# Fitting a small helical binder to a Photobacterium hydrolase

A phenylalanine sits on a loop of this target, an alpha/beta hydrolase from Photobacterium, in a site that mixes greasy and charged side chains. An 83-residue minibinder was mutated against it, and each candidate was compared with the best design so far, the parent sequence. All structures and outcomes here were computed, and none was checked by experiment.

Target: MKILAIPGKMPITEKWLYKILSATDWDSSAIEMHRFEAWSSDEAFSVNQEITYLPSGHYDVVITKSIGCLITLKAQNKISWNRLVLIGVAWSLFSESERQLLGELEEKALPVLIIQEKHDPFGTYAEISEQVIAKDHIRCIEVEGDRHQYTDTVAIGKLINQWINETQPAVLL

Starting binder: SADLTPKELAQIGRFAKEMASEGFDEWLQEAKDNGDIIPKDIEADIATFQALARRFVANPEKRSKDELSIMAVLREKLMKFML

The predicted pose of the binder on its target:
């Protein structure tokens, strides 16, 4: 199992993402936590610049938050996955072309989980789920919240575990 | 502002409720305790938006066009910082 975790823009989201991962069944040795170069430099945060610093390769799971969701969607020529988890998609900040990247995930026929707060100020669950309701491989799960903080990390980790187990091929059936 | 769509106005309202909350203040303090650096201009913008947000939450029907315009600009800036 090889997992890439991509946090949000603020360093505190790394700590938050570790809390979610600790509530999953995955071993900490399987997890590669990405840290943005802007966290250790004087340069302003830039999506296109941070994409250049991402690892290249294939991961069994990619888990990402907020700006990390956009970075991952824009980095599909560098990173591939078997399963993708998007937490807190900042839909209202996506350009039209960036919004199309979300819909185009369906063409990969790979499982995608979106976890979105009901009243997320950057994009509500209703706004996101409307975009993917007709997609076969994209599931959107509502969580309570209105702060873009996703504070029930244990519940989120359990939702991710349940989804992974439901979307795994029947092992050797 | 007469230029805001109903959707944009709803987005400002949801952000105002978030920014005016004790939960936001607690989260911001947690980020500072974690060692996150909040630029001085961002701290000033947060304080400005929170003052406007409290007015919005208290009386959403009597919103000044100027206040809504400032809130729209600050919302976009602050959202980009907190992504």
């Amino acid at each position: 199992m090889k997992i890439l975790a991509i946090p949000g823009k603020m360093p505190i989201t790394e700590k938050w993402l570790y809390k979610i991962l600790s509530a999953t069944d995955w071993d900490s040795s399987a997890i590669e936590m990405h840290r943005f170069e802007a966290w250790s430099s004087d340069e302003a945060f830039s999506v296109n610049q941070e994409i250049t610093y991402l690892p290249s390769g294939h991961y069994d799971v990619v888990i990402t938050k907020s700006i990390g969701c956009l970075i991952t969607l824009k980095a599909q020529n560098k990173i591939s996955w078997n399963r993708l988890v998007l937490i807190g998609v900042a839909w209202s900040l996506f350009s039209e072309s960036e919004r199309q990247l979300l819909g185009e995930l369906e063409e990969k026929a790979l499982p995608v989980l979106i976890i979105q707060e009901k009243h997320d100020p950057f994009g509500t669950y209703a706004e996101i789920s409307e975009q993917v309701i007709a997609k076969d491989h994209i599931r959107c799960i509502e969580v309570e919240g209105d702060r873009h903080q996703y504070t029930d990390t244990v519940a989120i980790g359990k939702l991710i575990n349940q989804w992974i187990n439901e979307t795994q091929p029947a092992v050797l059936l | 502002s007469a230029d805001l769509t109903p959707k944009e106005l709803a987005q400002i309202g949801r952000f105002a409720k978030e920014m005016a909350s004790e939960g936001f203040d607690e989260w911001l303090q947690e980020a500072k305790d974690n060692g996150d650096i909040i630029p001085k201009d961002i701290e000033a913008d947060i304080a400005t938006f929170q003052a406007l947000a409290r007015r919005f939450v208290a009386n959403p029907e009597k919103r000044s066009k100027d206040e809504l315009s400032i809130m729209a600009v600050l919302r976009e800036k602050l959202m980009k910082f907190m992504l």

## 1. Phenylalanine 24 to alanine

With phenylalanine 24 changed to alanine, predicted binding deteriorated sharply. Phe24, in the binder's second helix, had no steady contact with the target, yet the mutant could not be placed reliably. The contacts do not explain this, though the ring may support the binder's own fold.

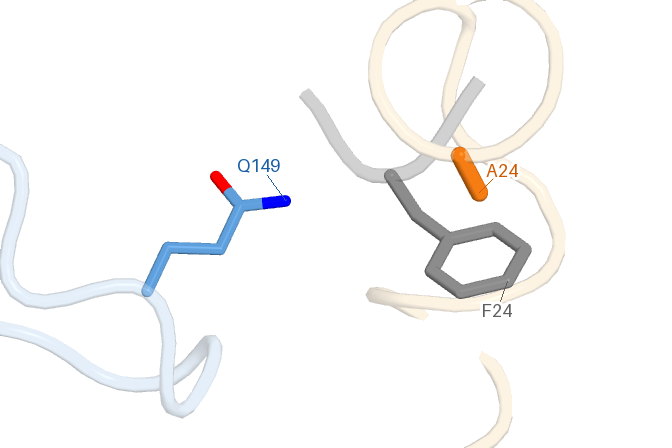
Phenylalanine 24 to alanine near target Gln149, with the old side chain gray, the new one orange and the target blue. Here and below, any dashes link polar atoms that lie close in one sampled model; a bond that most other predictions lack is treated as absent in the text.

## 2. Tryptophan 27 to threonine, lysine 80 to glutamate

Once tryptophan 27 became threonine and lysine 80 became glutamate, the modelled interaction was badly undermined. Binder Trp27 had rested against target Met10, Ile12 and Gln149, while Lys80, in the fourth helix, touched target Leu93 and hydrogen-bonded through its backbone to Lys9. No convincing complex remained, and either the lost ring or the reversed charge could be responsible.

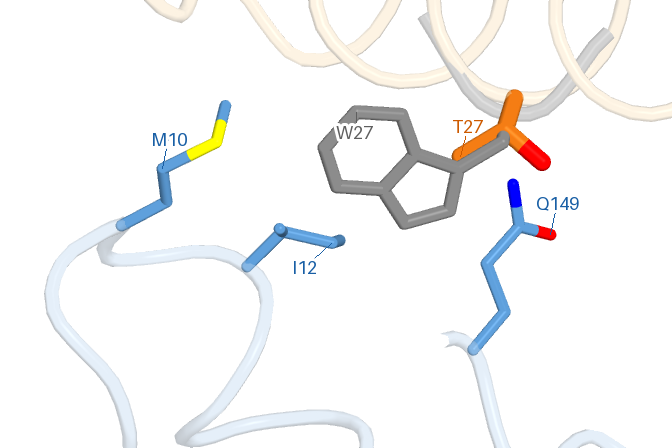
Tryptophan 27 to threonine, overlaid on the parent's pose, with target Met10, Ile12 and Gln149.

## 3. Aspartate 36 to isoleucine

The binder bearing aspartate 36 to isoleucine was predicted to underperform the parent sequence by far. From a binder loop, Asp36 had lain against target Met10, Pro11 and Ile12 and hydrogen-bonded to the Ile12 backbone. Isoleucine's side chain cannot make that bond, which may be why the binder found no settled position despite the greasy surroundings.

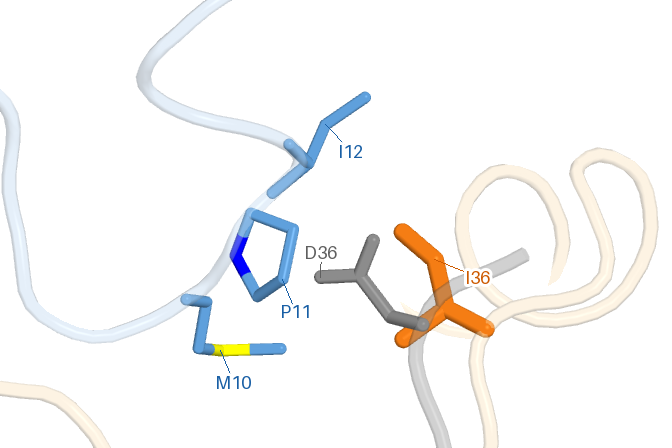
Aspartate 36 to isoleucine, overlaid on the parent's pose, with target Met10, Pro11 and Ile12.

## 4. Leucine 83 to lysine

Changing leucine 83 to lysine put the candidate far behind the parent sequence in the prediction. Leu83, the binder's last residue, had nestled among target Lys9, Ile67 and Leu93, its backbone hydrogen-bonding to Lys9, Ser66 and Ile67. The mutant's placement was uncertain, plausibly because a positive charge is costly among hydrophobic groups and beside another lysine.

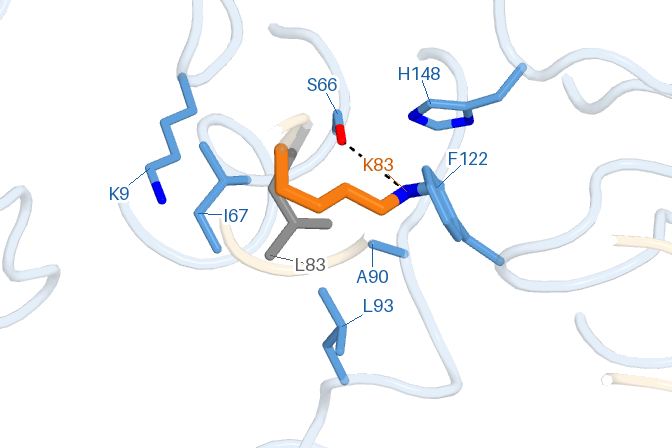
Leucine 83 to lysine, with target Lys9, Ser66, Ile67 and Leu93.

## 5. Arginine 75 to phenylalanine, methionine 79 to lysine

The variant with arginine 75 to phenylalanine and methionine 79 to lysine was expected to bind less avidly than the parent sequence. In the binder's fourth helix, Arg75 had only grazed target Ser92 and Pro121, whereas Met79 leaned on Leu93 and Phe122. No dependable arrangement emerged. Charging that greasy contact is a likely cause, but the mutations were not tried separately.

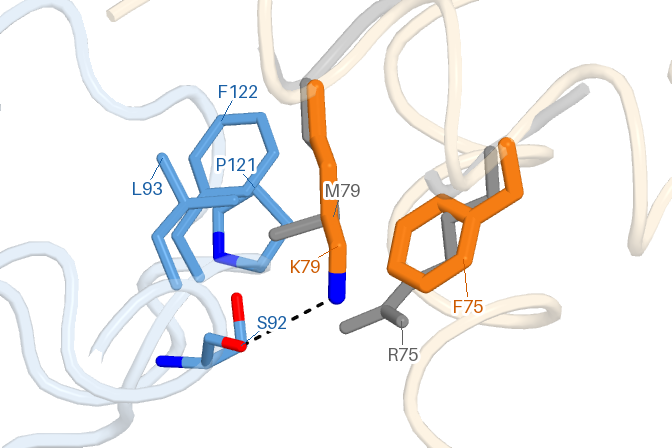
Methionine 79 to lysine and arginine 75 to phenylalanine, with target Ser92, Leu93, Pro121 and Phe122.

## 6. Phenylalanine 15 to methionine, aspartate 36 to glutamate

For phenylalanine 15 to methionine with aspartate 36 to glutamate, computed binding fell steeply. Phe15, in the binder's first helix, had touched target Phe122, and the mutant had no well-defined pose. Glutamate keeps Asp36's charge but may be too long for the bond to target Ile12, although the change at 15 could also be to blame.

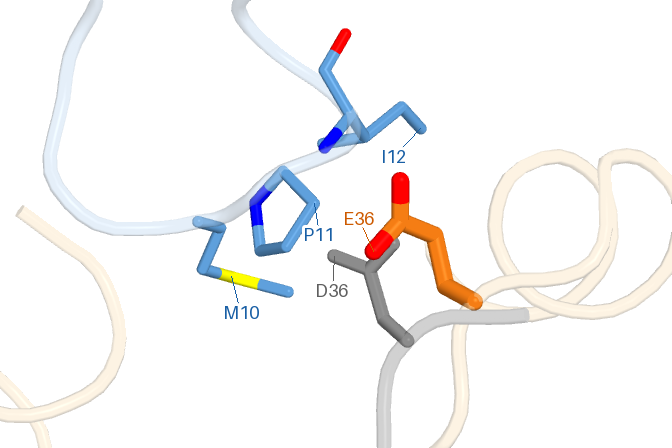
Aspartate 36 to glutamate, with target Met10, Pro11 and Ile12.

## 7. Glutamate 18 to tryptophan, aspartate 36 to valine

After glutamate 18 became tryptophan and aspartate 36 became valine, the predicted interaction weakened. Binder Glu18 had formed a salt bridge with target Arg147 while sitting near the like-charged Asp146. The new side chains could make neither that bridge nor the bond to target Ile12. The complex was left in doubt, with neither mutation singled out.

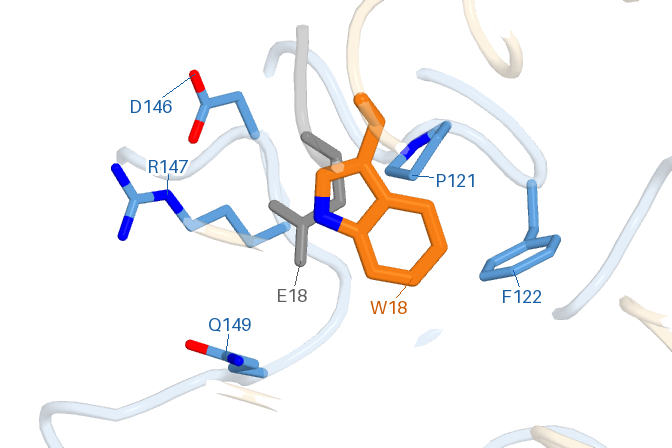
Glutamate 18 to tryptophan, with target Pro121, Asp146 and Arg147.

## 8. Phenylalanine 24 to leucine

The binder carrying phenylalanine 24 to leucine fared much worse than the parent sequence in the model. Like alanine, leucine gave no trustworthy pose, although there was no steady target contact to lose. Being hydrophobic was apparently not enough here.

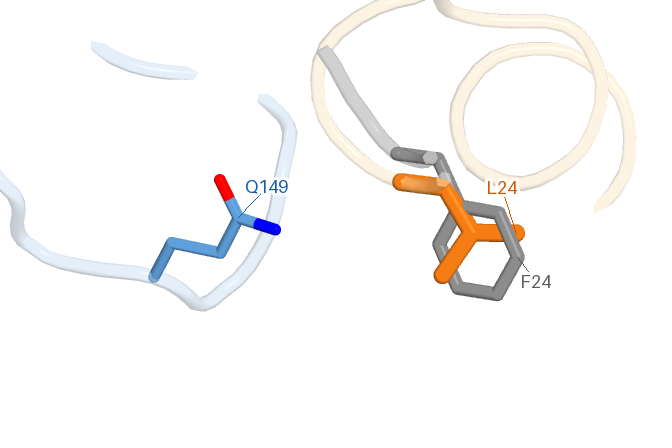
Phenylalanine 24 to leucine, near target Gln149.

## 9. Tryptophan 27 to phenylalanine

Tryptophan 27 to phenylalanine came out ahead of the parent sequence in predicted binding. Binder Phe27 met the same target residues as before: Met10, Ile12 and Gln149. The smaller ring may fit more comfortably, though the contacts alone do not show why. This candidate became the parent sequence.

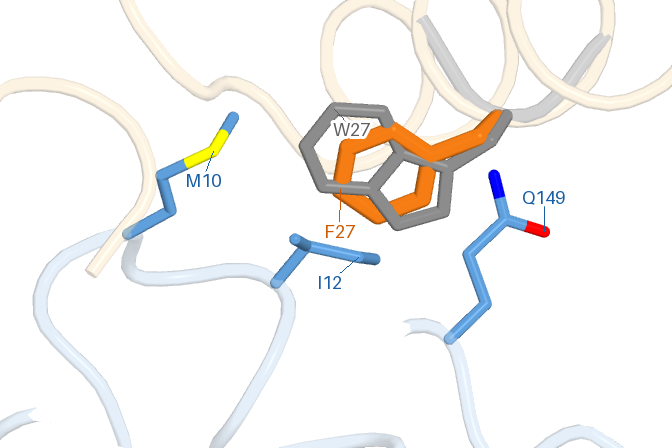
Tryptophan 27 to phenylalanine, with target Met10, Ile12 and Gln149.

## 10. Methionine 79 to leucine

The methionine 79 to leucine variant was predicted to hold the target less tightly than the parent sequence. Leu79 kept target Phe122 but lost Leu93. Elsewhere, binder Leu83 gained contact with Phe122, while Met82 lost it and Arg14 lost its packing against target Thr124. Branched leucine probably spans this patch less well than flexible methionine.

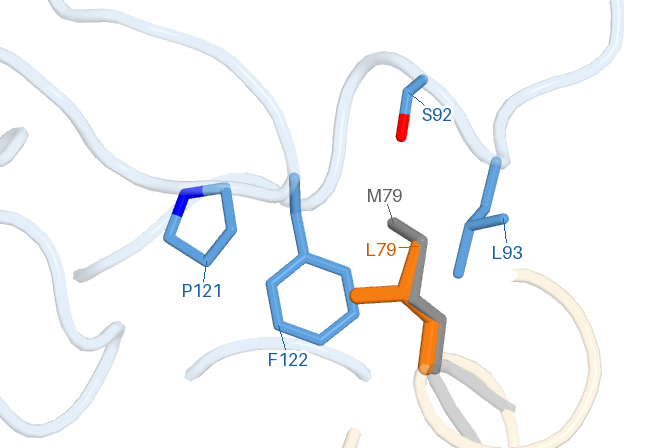
Methionine 79 to leucine, with target Leu93 and Phe122.

## 11. Phenylalanine 81 to tryptophan

With phenylalanine 81 changed to tryptophan, modelled binding declined. Both rings, in the binder's fourth helix, lay against target Met10, and binder Leu83 again picked up target Phe122. The extra bulk found no new partner, but the contacts do not account for the decline.

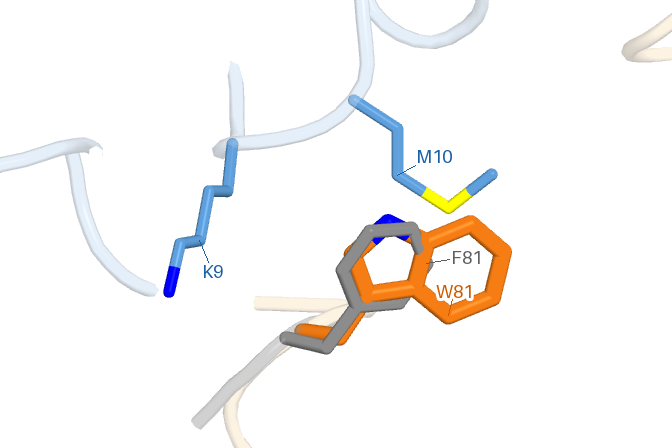
Phenylalanine 81 to tryptophan, with target Lys9 and Met10.

## 12. Glutamate 18 to lysine

Once glutamate 18 became lysine, the computed interaction was severely weakened. In this parent, binder Glu18 lay against target Arg147 and close to Asp146. Lysine removed the like-charge pairing with the aspartate but presumably created one with the arginine, and the binder no longer docked convincingly.

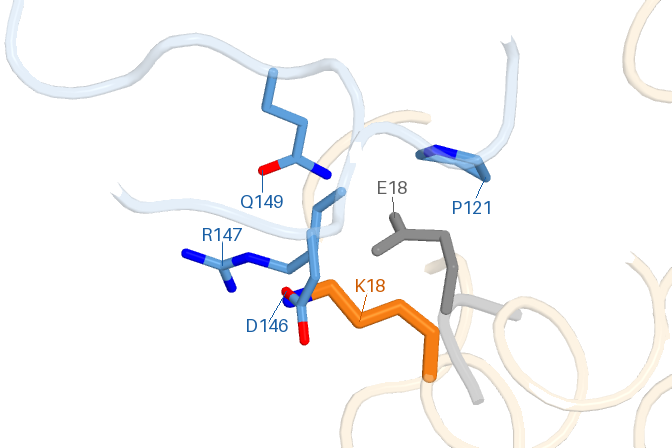
Glutamate 18 to lysine, overlaid on the parent's pose, with target Asp146 and Arg147.

## 13. Phenylalanine 24 to tyrosine, methionine 79 to phenylalanine

The binder with phenylalanine 24 to tyrosine and methionine 79 to phenylalanine trailed far behind the parent sequence in the prediction. Tyr24 brushed target Arg147 as well as Gln149, which Phe24 had only skimmed. Phe79 kept target Phe122 and traded Leu93 for Pro121, while binder Leu83 gained Phe122. Losing Leu93 echoed candidate 10, but either mutation could have done the damage.

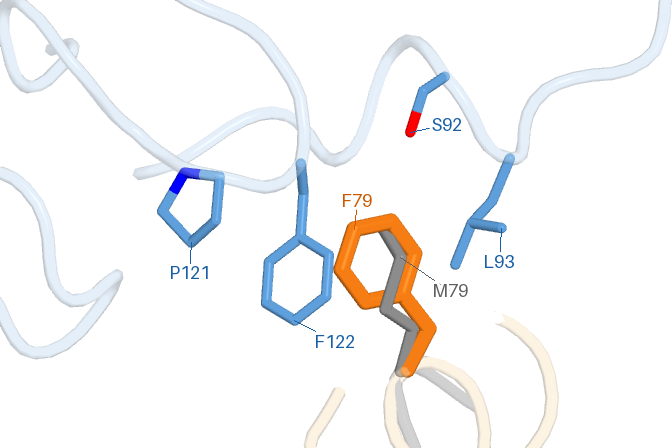
Methionine 79 to phenylalanine, with target Leu93, Pro121 and Phe122.

## 14. Phenylalanine 81 to valine

Phenylalanine 81 to valine landed well below the parent sequence in predicted binding, by a large margin. Binder Phe81 had covered target Met10, and with valine no clear binding mode survived. Valine is probably too short to do that job, and it is also less at home in a helix.

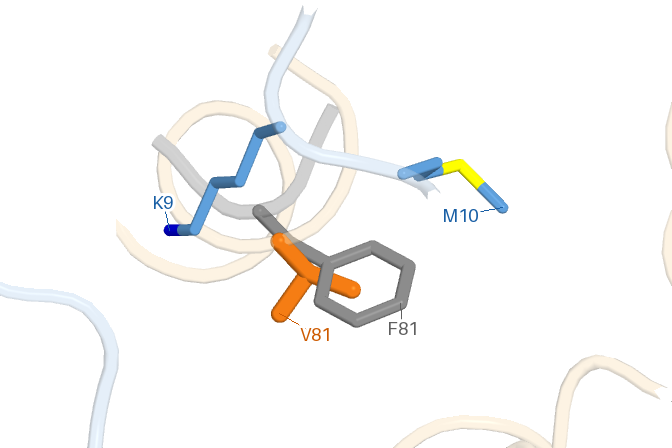
Phenylalanine 81 to valine, with target Lys9 and Met10.

## 15. Leucine 83 to methionine

The leucine 83 to methionine variant was expected to bind more avidly than the parent sequence. Met83 kept its backbone bonds to target Ser66 and Ile67 and its packing against Ile67 and Leu93. It lost its Lys9 contacts but reached Ala90 and Phe122, suggesting that a longer, uncharged chain fills this pocket better. The mutation was carried forward.

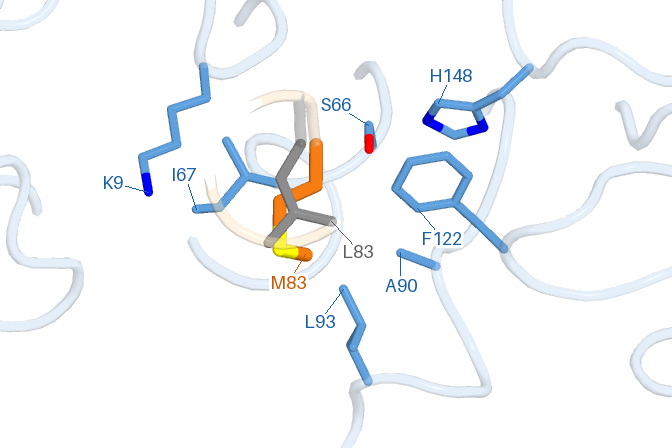
Leucine 83 to methionine, with target Ile67, Ala90, Leu93 and Phe122.

## 16. Phenylalanine 15 to leucine, glutamate 18 to methionine

For phenylalanine 15 to leucine with glutamate 18 to methionine, predicted binding improved. Binder Leu15 settled against target Pro121, which Phe15 had only grazed. Met18 gave up glutamate's hydrogen bond to target Gln149, stayed against Arg147 and added Pro121. Covering the proline with nonpolar side chains plausibly helped, though the credit cannot be divided. Both mutations were kept.

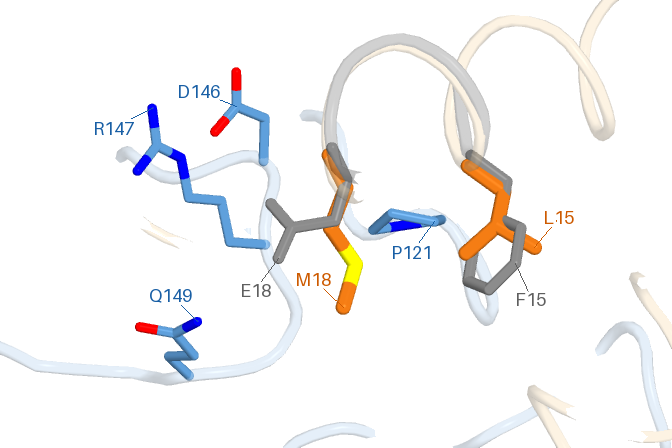
Glutamate 18 to methionine and phenylalanine 15 to leucine, with target Pro121, Arg147 and Gln149.

## What this target wants

Candidate 16 was the best overall, carrying Leu15, Met18, Phe27 and Met83. Its modelled interface was confident, and its predicted binding far exceeded that of the start.

Final binder: SADLTPKELAQIGRLAKMMASEGFDEFLQEAKDNGDIIPKDIEADIATFQALARRFVANPEKRSKDELSIMAVLREKLMKFMM

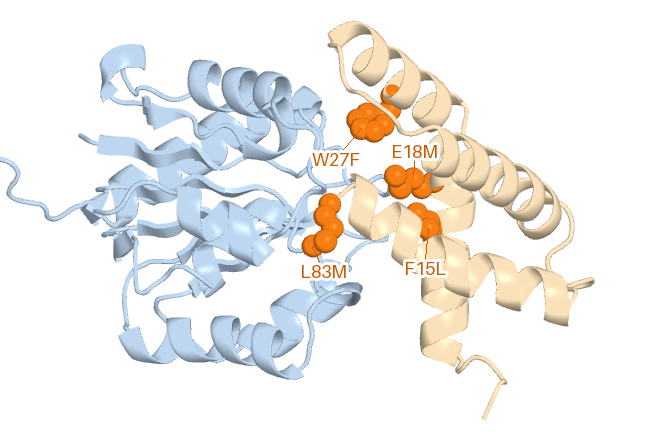
The final complex, with the target pale blue, the binder pale orange and the mutated side chains as orange spheres.

The predictions favored hydrophobic side chains of the right shape. At the binder's tail, that meant methionine at 79 to span target Leu93 and Phe122, and methionine at 83 to reach Ile67 and Ala90 while its backbone bonded to Lys9, Ser66 and Ile67. Around target Met10, phenylalanine beat tryptophan at both 27 and 81. Over target Pro121, the predictions preferred leucine 15 and methionine 18 as a pair.

Polar contacts framed these patches. Binder Asp36 bonded to the backbone of target Ile12, and every candidate that replaced it fared worse. In the final model, binder Arg14 and Lys17 also formed salt bridges with target Glu127 and Asp146, though neither was varied.

The predictions argued against lysine at 18 or 83, leucine at 79, a small side chain at 81, and replacing Phe24, which mattered despite hardly meeting the target.